Single replacements in a minibinder modelled against human erythropoietin

A phenylalanine at the beginning of a helix, with a tyrosine beside it and a loop leading into it, marked the site examined on human erythropoietin, the hormone that drives red blood cell production. Variants of a helical, 90-residue minibinder were ranked against this target. Every structure below came from calculation, and every gain, loss or lack of effect was likewise a computational estimate, not a measurement.

Target sequence: APPRLICDSRVLERYLLEAKEAENITTGCAEHCSLNENITVPDTKVNFYAWKRMEVGQQAVEVWQGLALLSEAVLRGQALLVNSSQPWEPLQLHVDKAVSGLRSLTTLLRALGAQKEAISPPDAASAAPLRTITADTFRKLFRVYSNFLRGKLKLYTGEACRTGDR

Starting binder sequence: LPPAGREARRRAIDLGRRLMREFAEQDDAFLWNLASDGLYLADTLGPPDSTARLADQVERAARQTAELSMNEGVRLLFRLAEQLRRLAAS

The starting binder met the target mainly through its second helix. Binder Ala29, Trp32 and Asn33 lay along the target loop from Thr44 to Val46, while binder Ser36, Asp37, Tyr40 and Leu41 faced the region of target Asn47, Phe48 and Tyr49. Each trial made one replacement in the baseline, meaning the best design up to that point, and was compared with it.

In trial 1, L41G was predicted to destabilize the complex greatly. Leu41, in the binder's second helix, had rested against target Tyr49, and the glycine variant could not be placed reliably on the target. Glycine has no side chain to cover a ring and also tends to loosen helices, so either effect may have contributed.

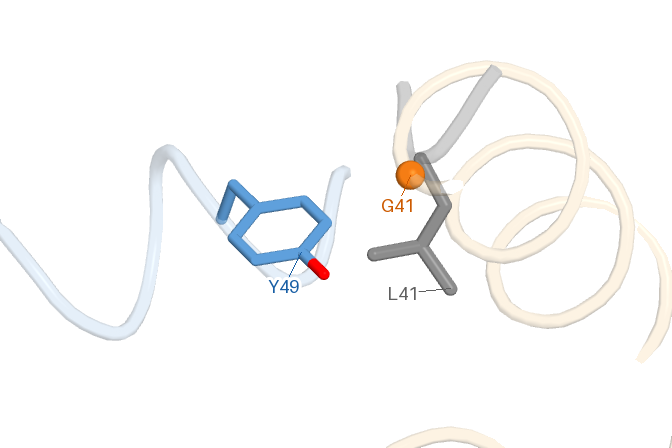
L41G is shown beside target Tyr49, with the old side chain in gray, the new residue in orange and the target in blue. Only one of the repeated predictions is pictured each time, with dashes for its possible hydrogen bonds; the text counts only contacts that most of the models share.

In trial 2, Y40W made the binder engage the target far less well in the model. Binder Tyr40 had touched target Tyr49 and Arg53 and formed a hydrogen bond to the arginine. Tryptophan is bulkier and lacks the hydroxyl, which may have suited this arrangement poorly, but the new complex was too uncertain to show its contacts.

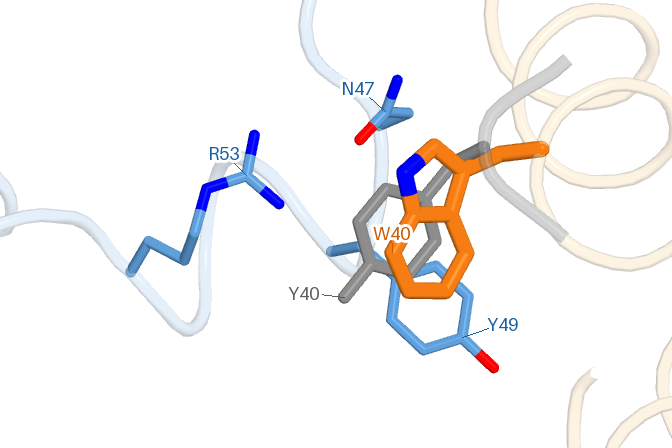
Y40W is shown with target Asn47, Tyr49 and Arg53.

Trial 3, S36Q, gave a complex expected to be much looser than the baseline. Binder Ser36, midway along the second helix, had hydrogen-bonded to target Asn47 through its side chain and backbone. No dependable binding geometry emerged with glutamine, which is also polar but was perhaps too long for so close an approach.

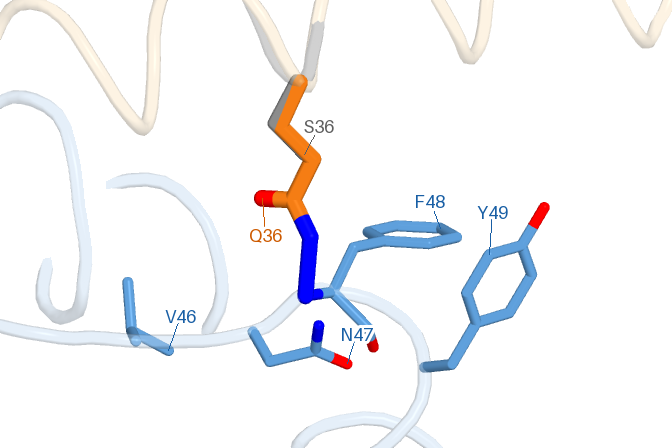
S36Q is shown with target Val46, Asn47, Phe48 and Tyr49, the old binder being superimposed on the new pose.

In trial 4, D37V destabilized the computed complex. Binder Asp37 had formed hydrogen bonds to target Asn47 and the backbone of Phe48, while lying against Phe48 and Tyr49. The position of the valine variant remained unresolved. A short, branched hydrocarbon side chain cannot make those bonds and may have offered little in exchange.

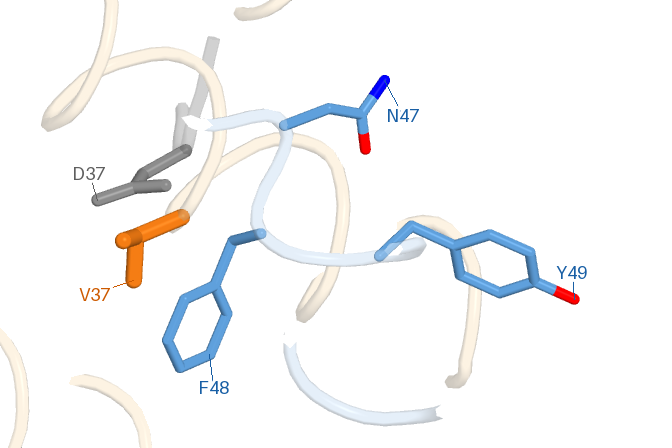
D37V is shown with target Asn47, Phe48 and Tyr49.

In trial 5, A29H left the binder with far worse predicted binding. Ala29, at the beginning of its second helix, had fitted against target Thr44, Lys45 and Asn147. The histidine variant had no well-defined placement, possibly because the starting arrangement left too little room for a ring. The starting design was still the baseline.

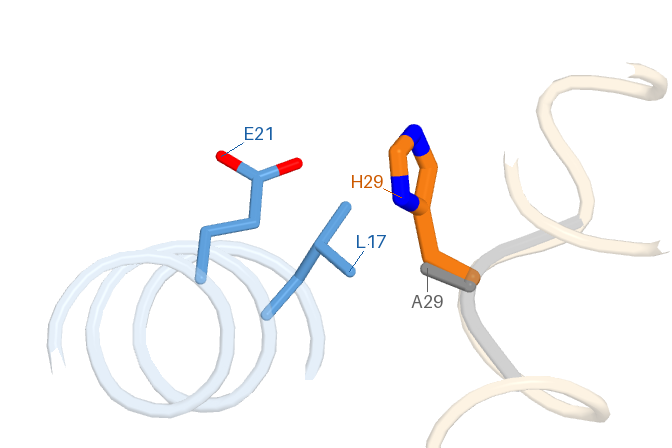
A29H is shown with target Leu17 and Glu21, the old binder being superimposed on the new pose.

Trial 6, D37L, was predicted to bind much more tightly than the baseline and was carried forward. Binder Leu37 kept contact with target Phe48 but gave up the aspartate's hydrogen bonds and its contact with Tyr49. Binder Ser36 also came to rest against Phe48, while Ala29 parted from target Asn147. Covering an aromatic ring with leucine plausibly avoided the cost of stripping water from a carboxylate. Since valine had fared poorly, hydrophobicity alone seemed insufficient, and leucine's longer reach and greater ease in a helix may have mattered.

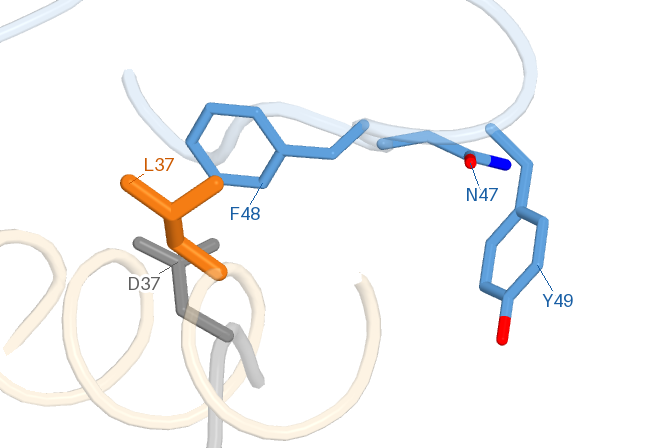
D37L is shown with target Asn47, Phe48 and Tyr49.

In trial 7, D27E left the predicted stability of the complex about the same. Asp27, in the loop before the binder's second helix, had formed a salt bridge with target Lys140. The longer glutamate paired with target Arg139 instead, and it touched Arg143 and bonded to it through its own backbone. Binder Ala24 and Gln26 gained contacts, while Ser36 lost its contact with target Phe48. This basic patch apparently accommodated either acid, and Asp27 was retained.

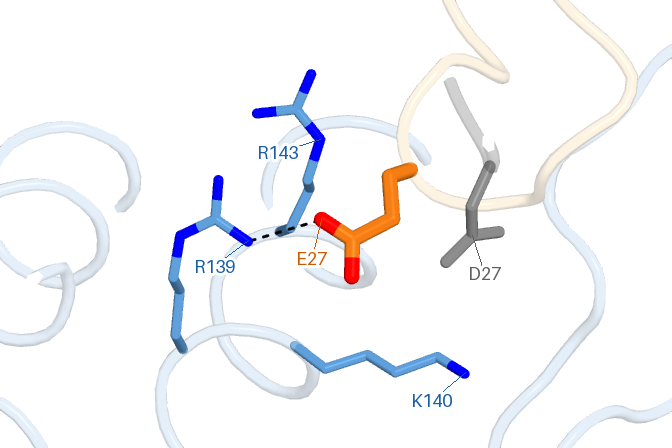
D27E is shown with target Arg139, Lys140 and Arg143.

In trial 8, Y40W, now made alongside Leu37, had little effect on how well the binder was predicted to bind and was not kept. In this baseline binder Tyr40 lay against target Phe48, Tyr49 and Lys52, and tryptophan met the same residues. Added contacts from binder Ala29, Trp32 and Ser36 brought no clear benefit. The contrast with trial 2 suggested that tolerance of the larger ring depended on the residue one helical turn away, at position 37.

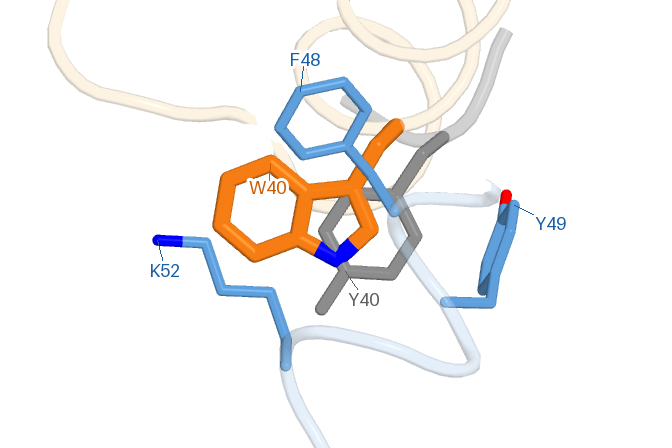
Y40W is shown with target Phe48, Tyr49 and Lys52.

Trial 9, Y40T, was computed to be far looser than the baseline. The model gave no trustworthy arrangement for this variant. Threonine retains a hydroxyl but was probably too small to span target Phe48, Tyr49 and Lys52 as the binder's tyrosine or tryptophan had done.

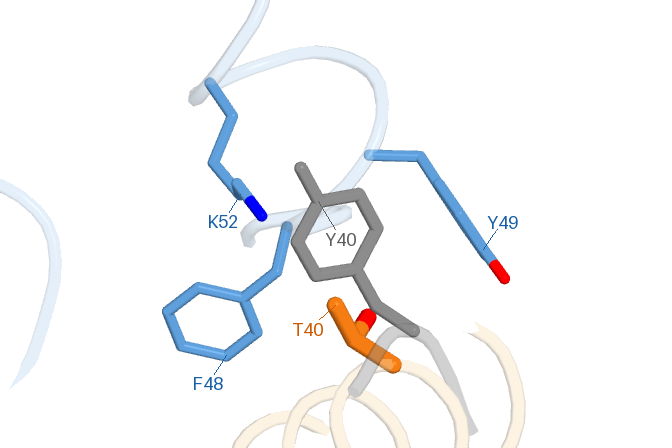
Y40T is shown with target Phe48, Tyr49 and Lys52.

In trial 10, N33I strongly destabilized the modelled complex. Asn33, in the binder's second helix, had hydrogen-bonded to the backbone of target Thr44 and Val46 and lain against Lys45 and Val46. Where the isoleucine variant sat was unclear. An amide can satisfy the exposed backbone groups of a loop, whereas a hydrocarbon of similar size would presumably cover them without supplying a partner.

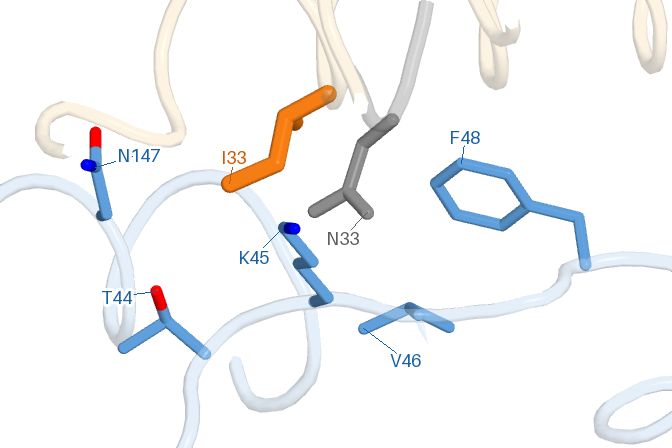
N33I is shown with target Thr44, Lys45, Val46, Phe48 and Asn147.

In trial 11, Y40Q made the design a far poorer binder by prediction. The contacts of binder Tyr40 with target Phe48, Tyr49 and Lys52 gave way to an uncertain placement. Glutamine reaches further than threonine yet also fared badly, which suggested that the position needed a broad aromatic surface more than length or polarity.

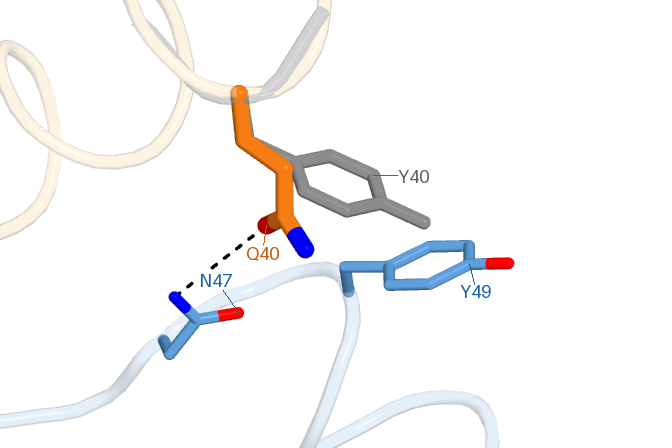
Y40Q is shown with target Asn47 and Tyr49, the old binder being superimposed on the new pose.

Trial 12, E82R, was practically indistinguishable from the baseline in predicted binding and was set aside. Position 82 lay in the binder's fourth helix, where neither glutamate nor arginine made a lasting contact with the target, a likely reason that reversing the charge mattered so little. Elsewhere, binder Asp28 gained contacts with target Arg143 and Asn147 but also approached the like charge of target Glu23.

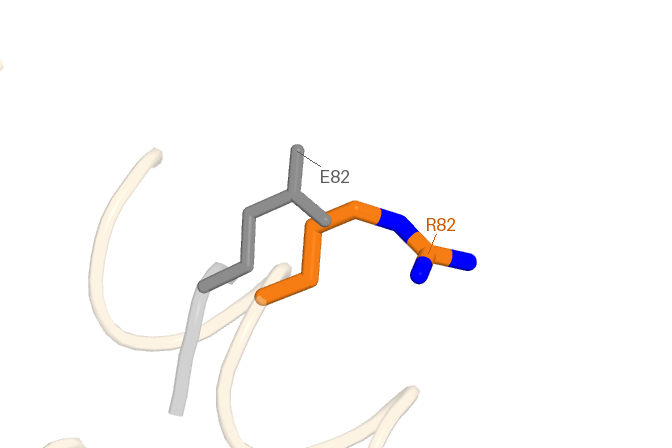
E82R is shown with no target residue near enough to be drawn.

In trial 13, A29H, this time in the presence of Leu37, left the computed stability essentially unchanged. Binder Ala29 had touched only target Thr44 in this baseline. Histidine hydrogen-bonded to Thr44 and also reached Lys45 and Asn147, and the backbones of binder Gln26 and Phe30 gained bonds to the target. The looser fit around position 29 may have allowed a ring that was poorly tolerated in trial 5. The extra contacts gave no evident advantage, however, and histidine was not adopted.

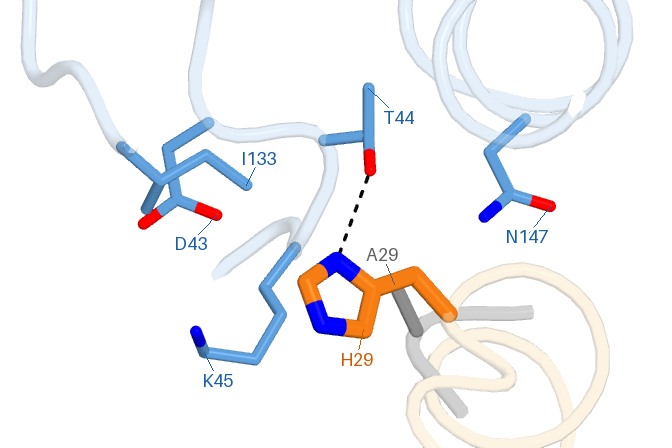
A29H is shown with target Asp43, Thr44, Lys45, Ile133 and Asn147.

In trial 14, D28G worsened the binder's predicted hold on the target. Binder Asp28, a loop residue, had formed a salt bridge with target Arg143, whereas glycine made no persistent contact. The neighboring bridge from binder Asp27 to target Lys140 also disappeared, and new contacts from binder Ala24 and Gln26 did not compensate. Less negative charge facing the basic patch, a more flexible loop, or both could have been responsible.

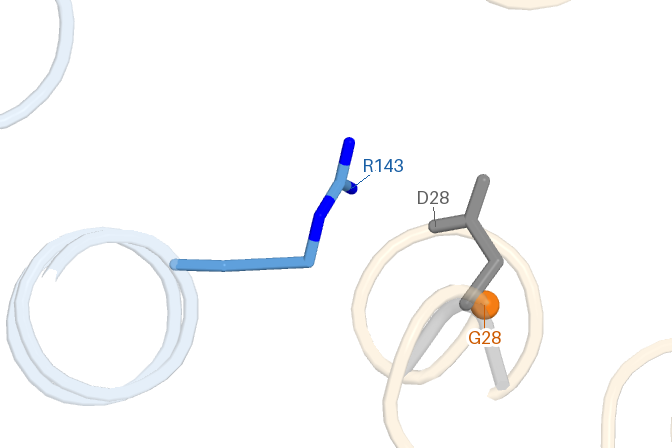
D28G is shown with target Arg143.

Trial 15, W32G, was expected to bind much more loosely than the baseline. Trp32, in the binder's second helix, had covered target Lys45 and Val46, and glycine kept neither contact. Binder Ala29 reached target Asn147 and binder Asn33 reached Phe48, but these gains seemed small beside the loss of a large indole surface and the likely weakening of the helix.

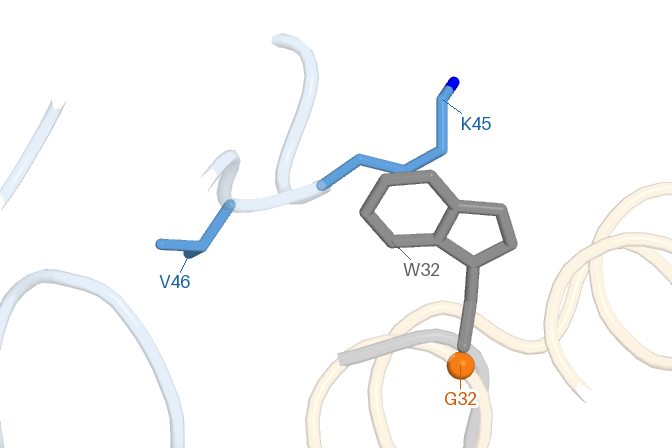
W32G is shown with target Lys45 and Val46.

In trial 16, L39M made no appreciable difference to the modelled stability of the complex. Leu39, in the binder's second helix, had only grazed target Tyr49, while methionine lay against it and bonded to it through the binder backbone. Binder Asp27 and Trp32 gained contacts as well. The contacts did not explain the absence of a benefit, and leucine stayed.

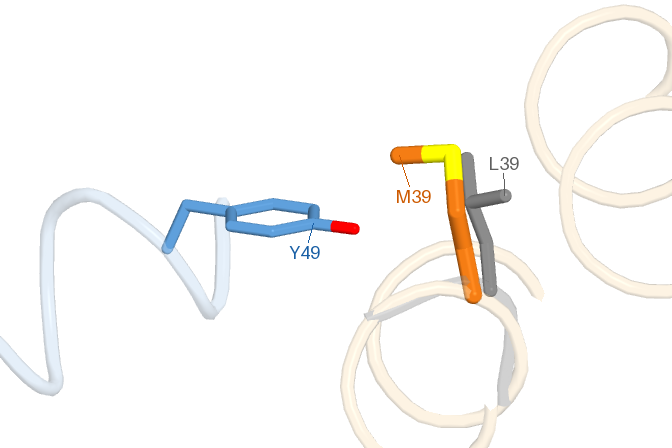
L39M is shown with target Tyr49.

In trial 17, A29D improved the binder's predicted binding and joined Leu37 in the baseline. Where alanine had simply touched target Thr44, aspartate hydrogen-bonded to Thr44 and the backbone of Lys45, formed a salt bridge with Lys45 and contacted Asn147. Binder Asp27 also gained a salt bridge with target Arg143. These interactions apparently outweighed the nearby like charge of target Asp43. Histidine had reached the same partners without a gain, so the compact, negatively charged group was probably the useful feature.

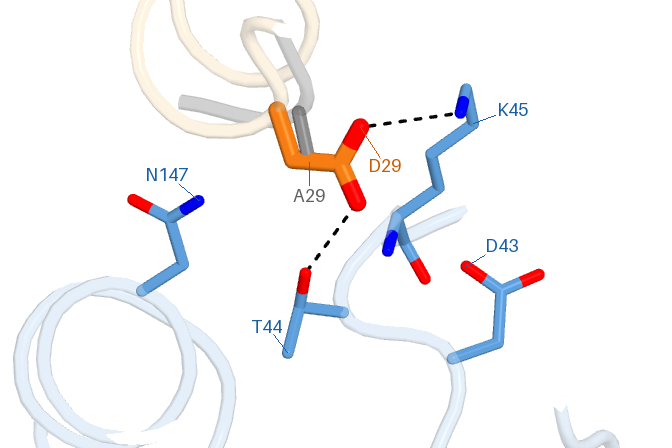
A29D is shown with target Asp43, Thr44, Lys45 and Asn147.

Trial 18, S36N, was predicted to be tighter than the baseline and was kept. Binder Ser36 had by then only rested against target Phe48. Asparagine preserved that contact and added a hydrogen bond to the Phe48 backbone, and binder Leu39 settled against target Tyr49. The shorter amide may have had a suitable reach where glutamine was too long, although glutamine had been tested only in the starting design.

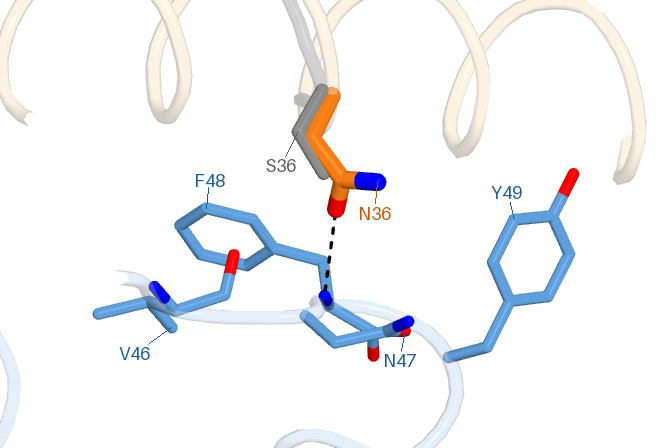
S36N is shown with target Val46, Asn47, Phe48 and Tyr49.

The best design overall combined D37L, A29D and S36N. It ranked far above the starting design in predicted binding, and its interface was modelled with confidence.

Final binder sequence: LPPAGREARRRAIDLGRRLMREFAEQDDDFLWNLANLGLYLADTLGPPDSTARLADQVERAARQTAELSMNEGVRLLFRLAEQLRRLAAS

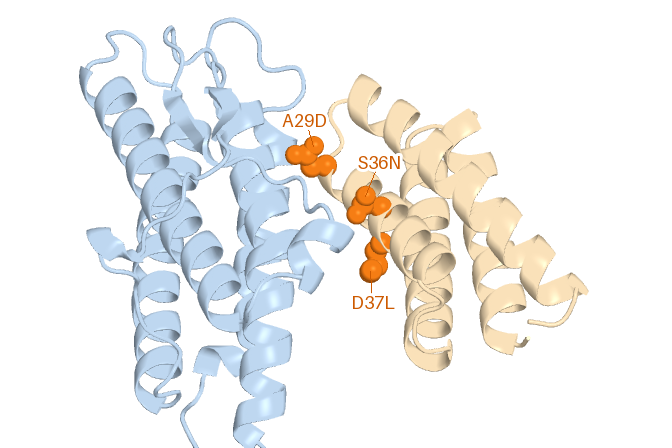
The whole final complex is shown with the target in pale blue, the binder in pale orange and the side chains that differ from the start as orange spheres.

Taken together, the predictions favored a binder helix that covered the target's aromatic pair with nonpolar surface and offered short polar side chains to the adjoining backbone. Target Phe48 was best served by leucine at binder position 37, and the surface formed by Phe48, Tyr49 and Lys52 by an aromatic ring at position 40, either tyrosine or, with Leu37 present, tryptophan. Along target Thr44 to Phe48, the preferred binder residues were aspartate at 29, bulky tryptophan at 32, and asparagine at 33 and 36. Acidic residues at binder positions 27 and 28 suited the basic patch around target Lys140 and Arg143.

The predictions disfavored glycine at binder positions 28, 32 and 41, isoleucine at 33, glutamine at 36, valine or aspartate at 37, and threonine or glutamine at 40, each in the design where it was tested. They gave no clear reward for the extra contacts of histidine at 29 or methionine at 39. They also supported judging a replacement together with its neighbors, since Y40W and A29H were both very costly in the starting design and roughly neutral once Leu37 was present.